# A nanobody against an ABM domain-containing protein

The starting design is a nanobody that meets its target, an ABM domain-containing protein, with all three CDRs. CDR1 lies along a strand, CDR2 rests against a helix, and the long CDR3 reaches in between the helices and the sheet.

Target sequence: MLIQTRSMVIEKGHSDKVLERFNGPTPVVDMPGLIDFSVMVNKKSKEHEEVMVLIRWESEEAWKNWEKSDAHIQGHRNKRGQEKPAYLISTTVNMYEVQTVKTGTGTVQQ

Starting nanobody: QVQLVESGGGMVQPGGSLRLSCAASGFTDDGYADAWVRRAPGKGPEWVSTIFGGSGATYYADSVKGRFTISRDNAKNTLYLQMNSLKPEDTALYYCARVLYDPLFGLLYYETYWGQGTQVTVSS

Backbone model:
Amino acid sequence: MLIQTRSMVIEKGHSDKVLERFNGPTPVVDMPGLIDFSVMVNKKSKEHEEVMVLIRWESEEAWKNWEKSDAHIQGHRNKRGQEKPAYLISTTVNMYEVQTVKTGTGTVQQ
Amino acid sequence: QVQLVESGGGMVQPGGSLRLSCAASGFTDDGYADAWVRRAPGKGPEWVSTIFGGSGATYYADSVKGRFTISRDNAKNTLYLQMNSLKPEDTALYYCARVLYDPLFGLLYYETYWGQGTQVTVSS
């Protein structure tokens, strides 16, 4: 299992603009081997906000198949002059090979 | 501090070959695509080729397809462009670039790092 993260440091008060990008169509959810993805926000800092995307793939191969497909689409796009949003301070992408998974066995009470 | 350094440019005759290198250092991100972009005299930037860091998938502009080959040595963190059958219209300043790649949104062109460029001159 492969987990990918993108952490975005956002100017205080502007994370909603980032979150809106996830309200549209999400073609990756139809890809074989995608487990799920989560979009998370942390507003505790007084200076910044953080938006994190966490993506779980069954395998590295499943992710590479998506990358190949998305790369084809991006290779035909004429968006090389695209500017950084002013509210986006920084972004970091990481990838993790999952070593251990433990499944919860507790029940959710109503 | 991140850095991209191109090398391998020079002067060649039409039909000749050159191999460009781009050494990357200081990067801590895992998701990226590497690209070659060229700027001919009096022209704007022209995309040449891209290689994705994960899959190794490669893409080429129609003007260079079949003549240029992009490759990457991950152990050396070095990007290459093999240029064969060079033409006068390939004369340009060649830049390497690293573009951060988001698995959901694709290439994030506004997170692009650029080298200083290496000159390629093809003259008869």

Every structure and outcome here comes from a prediction model, so real binding may differ. Residues are numbered sequentially along each chain, without an antibody numbering scheme. Edits are always to the binder, and each variant is built on and compared with the reference, the best design so far.

## The strand contact and the CDR3 tip

We begin with D29F in CDR1, where the aspartate only grazes target T92 and V93. Against the reference, this variant loses on predicted affinity. It has no reliable pose, so the contacts cannot say why.

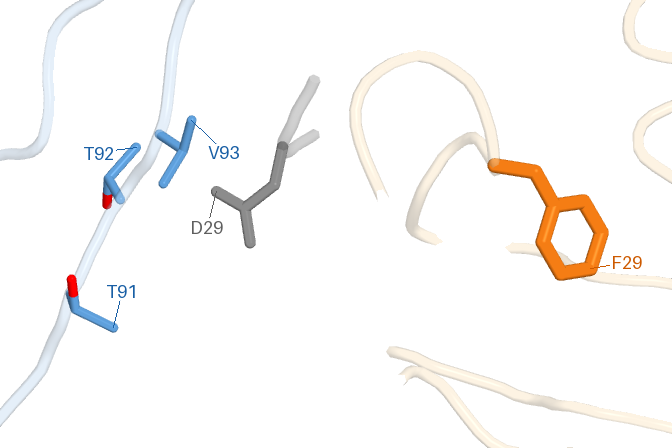
D29F laid onto the earlier pose near target T91, T92 and V93, with the old side chain gray, the new one orange and target residues blue. In every panel, a dashed line is a polar contact in that particular model; only those that persist from model to model count as bonds in the text.

D102S removes a CDR3 carboxylate that forms a salt bridge with target R6. The computed affinity trails that of the reference. The variant cannot be placed with confidence, but losing the charge pair is a plausible cost.

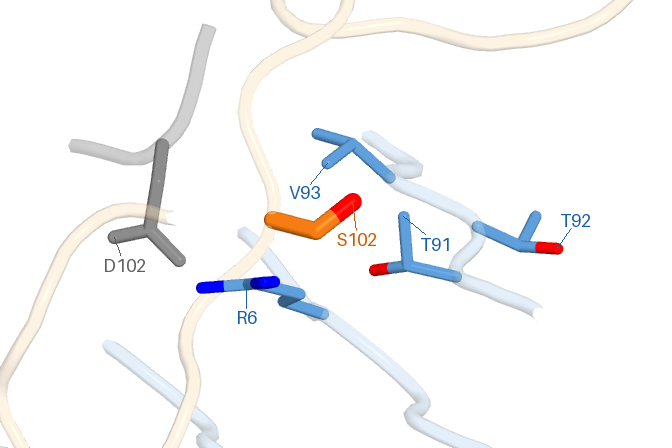
D102S laid onto the earlier pose, with target R6, T91 and V93.

L108Y puts a tyrosine where leucine rests against the same target R6. According to the prediction, this variant binds worse than the reference. No dependable pose emerges; the larger ring may fit poorly in the loop as it now sits.

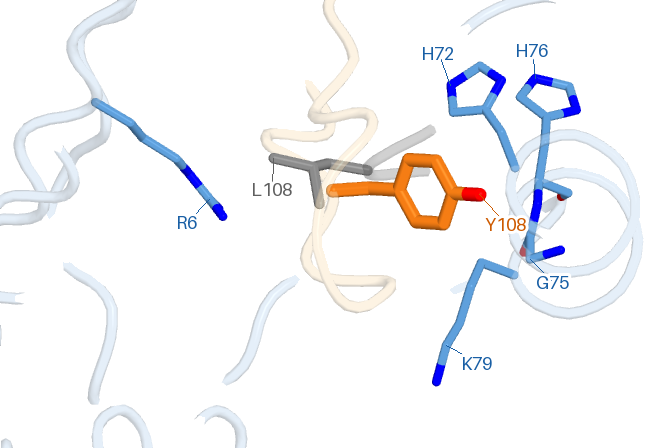
L108Y with target R6, H72, H76 and K79.

P103Y replaces a proline that sits against target Q4 and I55 and whose backbone hydrogen-bonds to target W66. The predicted binding verdict is unfavorable. The pose is uncertain, though a compact, rigid proline probably suits this recess better than a bulky tyrosine.

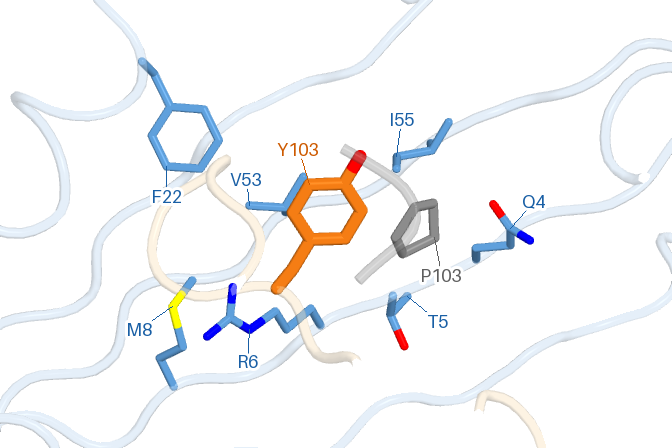
P103Y laid onto the earlier pose, with target Q4, R6, F22 and I55.

G54K, A57W and L104W come together. In CDR2, G54 brushes target W63, K64 and E67, and A57 brushes target K68, while L104 in CDR3 nestles among target F22, V28, F37, V53 and I55. The combination is predicted to weaken binding, and gives no trustworthy pose. Tryptophan may overfill the leucine's hydrophobic pocket, but the edits cannot be judged separately.

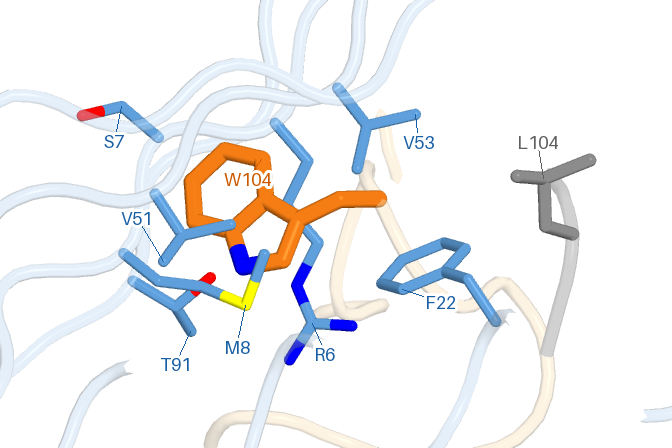
L104W laid onto the earlier pose, with target M8, F22 and V53.

## The helix face and the neighboring strand

Y101N shrinks a CDR3 tyrosine that leans on target E67 and hydrogen-bonds to target D70. With this edit, engagement with the target is expected to be enhanced. The asparagine makes only glancing contact with target E67, H72 and V93, while binder S55 now packs against target E67. Perhaps removing the ring lets the binder settle more comfortably against the helix. Y101N is carried forward.

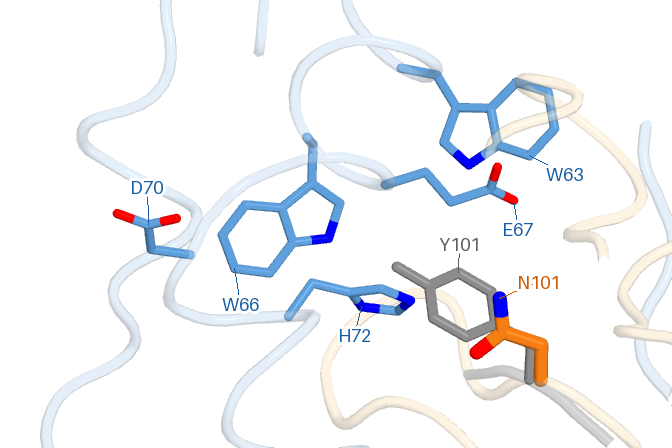
Y101N with target W66, E67, D70 and H72.

D29F is tried again on this new reference, where the aspartate lies against target T92 and hydrogen-bonds to the backbone of target V93. The variant loses on modelled affinity. The phenylalanine finds no stable contact, and neighboring binder D30 loses its hydrogen bonds to the target backbone at V93 and M95, ending up near the like charge of target E60. This suggests that D29 helps hold CDR1 in register along the strand.

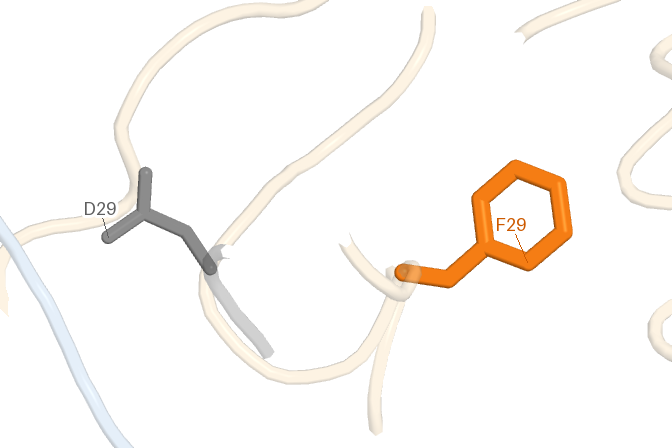
D29F, with the earlier binder laid onto the new pose.

V99E places a carboxylate at the base of CDR3, where valine has no consistent contact with the target. The predicted affinity exceeds that of the reference. E99 hydrogen-bonds to target H76, and the pose shifts, bringing binder W47, T50 and F52 against target R80, H76 and H72, respectively. The salt bridge from binder D102 to target R6 is lost in this model, so the broader hold on the helix apparently outweighs it. V99E joins Y101N in the reference.

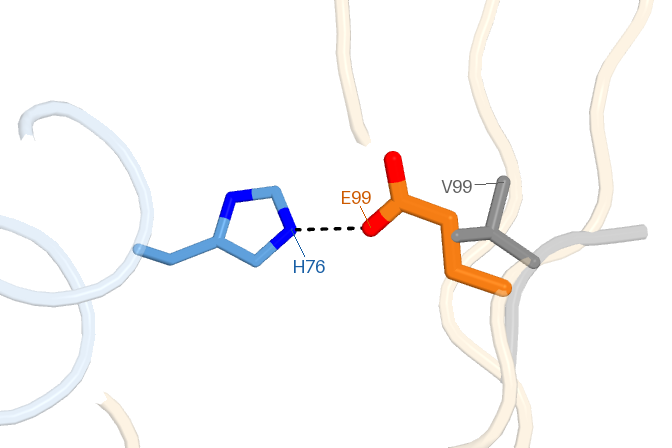
V99E with target H76.

F105G strips away a CDR3 ring that now rests on target H72. According to the prediction, the variant binds about as well as the reference. Glycine just skims target W66, H72 and G75. Elsewhere, binder E99 gains a salt bridge to target R80 and binder N101 a hydrogen bond to target H72, while binder Y109 loses one to target R21. Gains and losses may cancel, leaving the ring dispensable. The reference keeps F105.

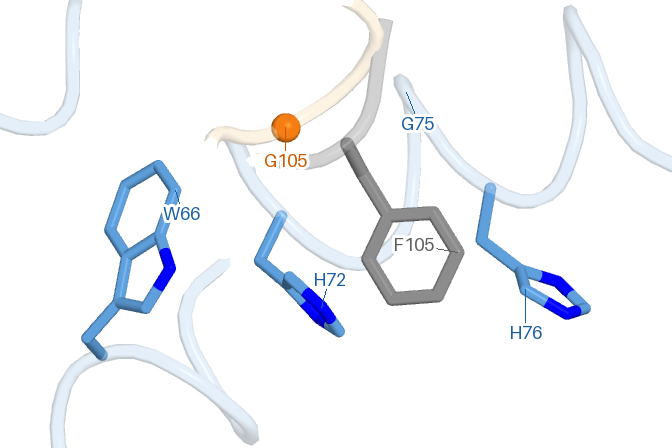
F105G with target W66, H72, G75 and H76.

F52K swaps out the CDR2 phenylalanine that lies across target E67, H72 and H76. Here the computed verdict on binding is strongly unfavorable. There is no reliable pose to inspect, but a flexible, charged lysine is probably a poor substitute for a flat ring against these histidines, even with a glutamate nearby.

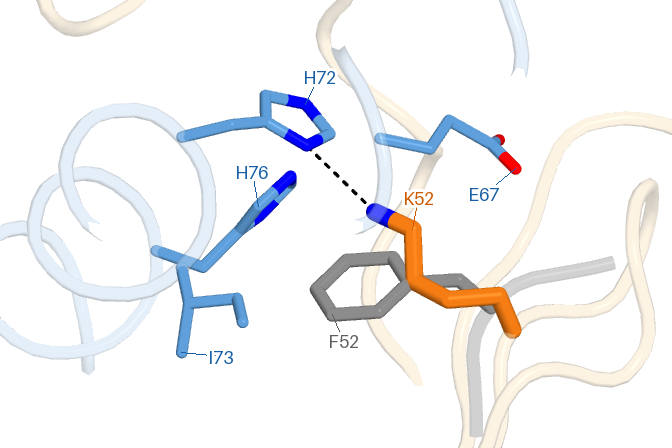
F52K with target E67, H72, I73 and H76.

## The flanks of CDR3

F105S, L108Y and Y110Q are made together. In the reference, F105 touches target H72, L108 touches target R6, M8 and F22, and Y110 touches target K79. The set strengthens predicted binding. S105 and Q110 both hydrogen-bond to target H76, with Q110 also reaching its backbone, and Y108 lies against target R21. Binder F52 adds contact with target I73, while binder Y59 gives up its hydrogen bond to target H76.

Small polar groups plausibly suit that histidine, which can donate or accept hydrogen bonds, though no single edit can take the credit. L108Y alone fared worse in the starting design, so either its surroundings now suit it or its companions compensate. All three edits are carried forward.

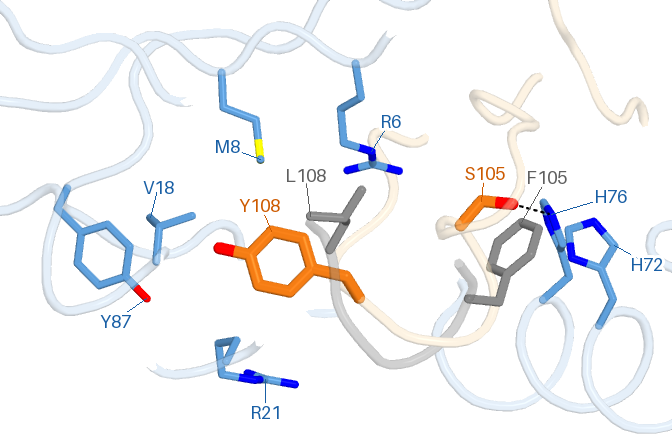
L108Y and F105S with target R6, R21, H72 and H76.

L100N, G106R and Y109W alter three other CDR3 positions. L100 covers target T91 and V93, and G106 lightly touches target H72, G75, H76 and K79. Y109 lies along the target loop at Q82 to P85 and L88, its backbone hydrogen-bonded to target R6. With these edits, engagement is expected to be severely impaired.

N100 leaves the strand, R106 hydrogen-bonds to the target backbone at R21 and P25, and W109 keeps most of the loop contact. Binder D29 and D30 both lose their hydrogen bonds to target V93. The new bonds seem a poor exchange for the hold on the strand, whichever edit is responsible.

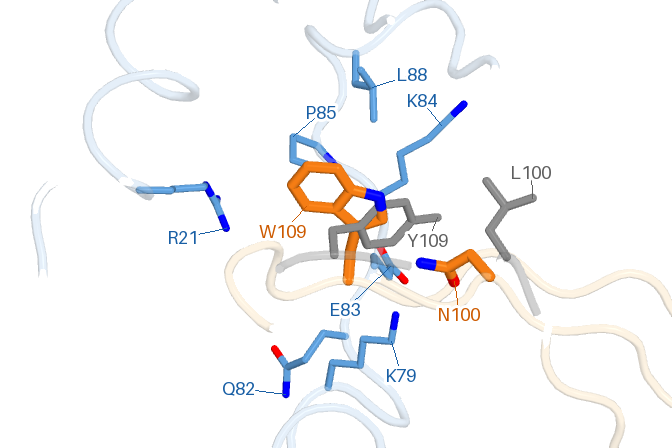
Y109W and L100N with target R21, K79, P85 and L88.

L107D, Y108L and Q110D change a leucine resting on target P27 and W66, the tyrosine against target R21, and the glutamine bonded to target H76. Against the reference, the variant loses heavily on predicted affinity. Its pose is unresolved. Putting a charge against the nonpolar proline and tryptophan could be costly, as could disturbing the bonds to the histidine.

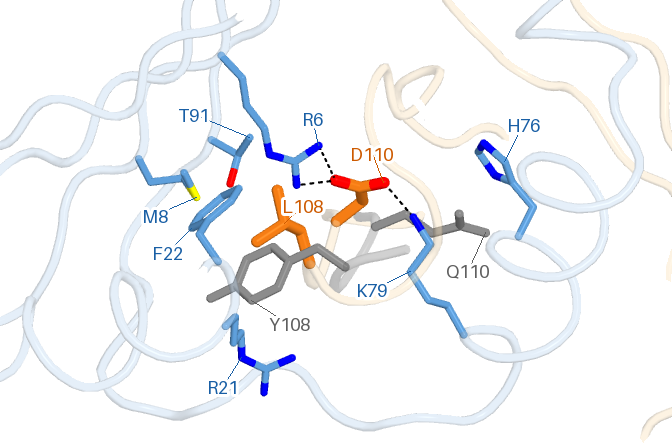
Y108L and Q110D with target R21, F22, H76 and K79.

L100F enlarges the hydrophobic side chain over target T91 and V93. Its modelled affinity trails that of the reference. Phenylalanine touches the same two residues, and binder P103 and L107 gain contact with target V28, but binder D29 loses its grip on target T92 and V93. The extra bulk may nudge CDR1 away from the strand.

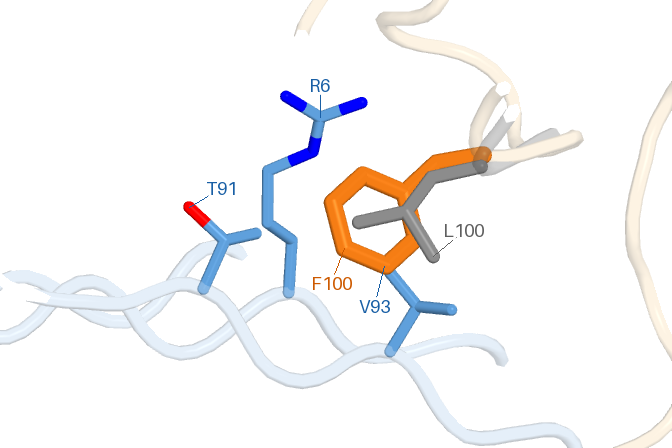
L100F with target R6, T91 and V93.

## CDR2, the target loop and CDR1

G54H, L107I and Y109S span two CDRs. The G54 backbone hydrogen-bonds to target E67, L107 contacts target P27 and W66, and Y109 lines the target loop around P85. The prediction has this variant binding much like the reference.

H54 keeps the backbone bond and adds packing against target W63, K64, E67 and M95. I107 stays on target W66 and gains a backbone hydrogen bond to target R21. S109 retains its backbone bond to target R6 but gives up the loop, and binder D29 loses its strand contacts. The added contacts may offset these losses. None of the edits is kept.

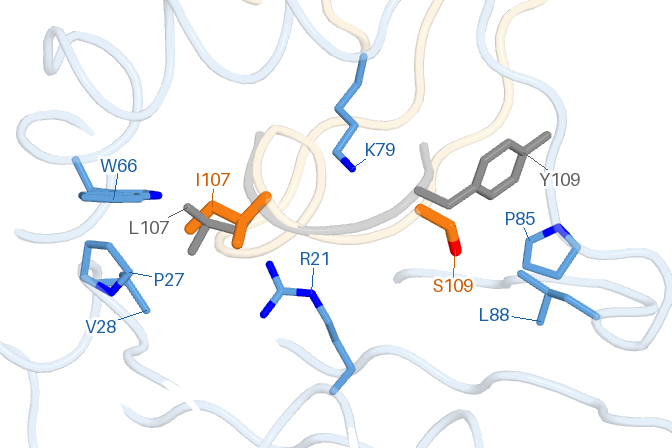
Y109S and L107I with target R21, P27, W66, P85 and L88.

D29W, Y59K and Y109H put an edit in each CDR. D29 sits against target T92 and V93 and bonds to the latter's backbone, Y59 touches target I73, and Y109 lines the target loop. The predicted binding verdict is strongly unfavorable. W29 lies on target V93 and M95, K59 still reaches target I73, and H109 keeps only target P85 and L88. Binder D30 loses its hydrogen bonds to the strand, a likely contributor, although the effects of the three edits are entangled.

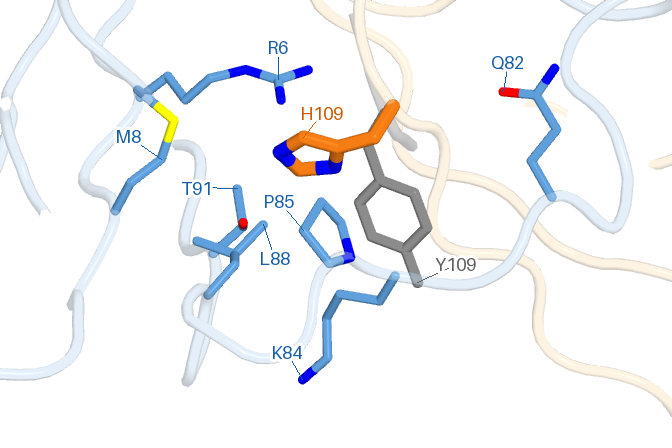
Y109H with target R6, K84, P85 and L88.

D29Q, on its own, replaces the aspartate bonded to the backbone of target V93 with a longer, neutral amide. This greatly weakens predicted binding. Glutamine hardly reaches target V93, and binder D30 again loses its contacts with target V93, N94 and M95. Since both a polar and an aromatic replacement fare worse, the short carboxylate itself appears to matter for seating CDR1.

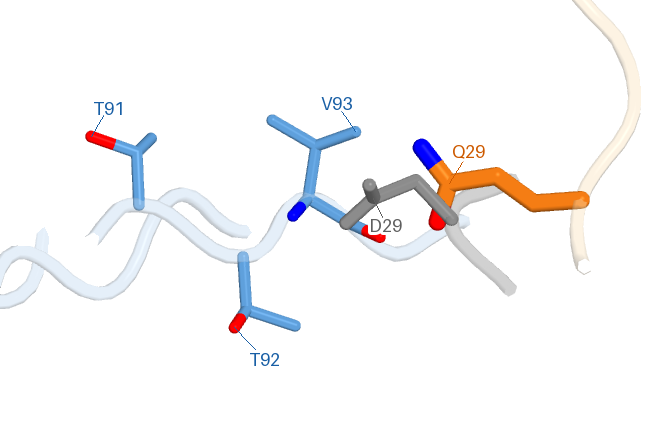
D29Q with target T91, T92 and V93.

## The whole interface

The best design of the run carries V99E, Y101N, F105S, L108Y and Y110Q. It is predicted to bind far better than the start, and its interface is modelled with confidence.

Final nanobody: QVQLVESGGGMVQPGGSLRLSCAASGFTDDGYADAWVRRAPGKGPEWVSTIFGGSGATYYADSVKGRFTISRDNAKNTLYLQMNSLKPEDTALYYCARELNDPLSGLYYQETYWGQGTQVTVSS

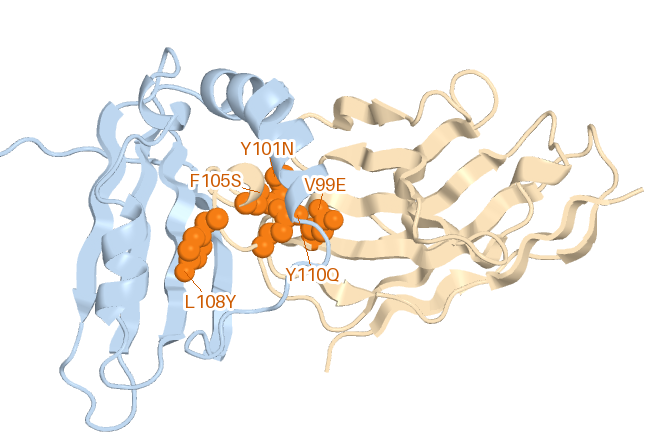
The final complex, with the target pale blue, the binder pale orange and side chains that differ from the start as orange spheres.

The predictions favor a binder that holds three parts of this target at once. Along the target strand from T91 to M95, they favor aspartate at binder position 29, the backbone pairing of D30, and leucine at 100. In the hydrophobic recess around target F22, V53 and I55, they favor keeping binder P103 and L104, with D102 nearby to pair with target R6. On the helical face from target E67 toward R80, they favor an aromatic ring at binder position 52 and polar partners for target H76: E99, which also pairs with target R80, N101, and S105 and Q110, the last two supported only as a set with Y108.

The predictions argue against replacing binder D29, putting lysine at 52, removing the charge at 102, or adding bulk at 100 or 103. Tryptophan at 104 and aspartates at 107 and 110 are also suspect, though they appear only in combinations. Above all, new contacts should be weighed against what they displace, because even an edit in CDR3 can loosen CDR1 from the target strand.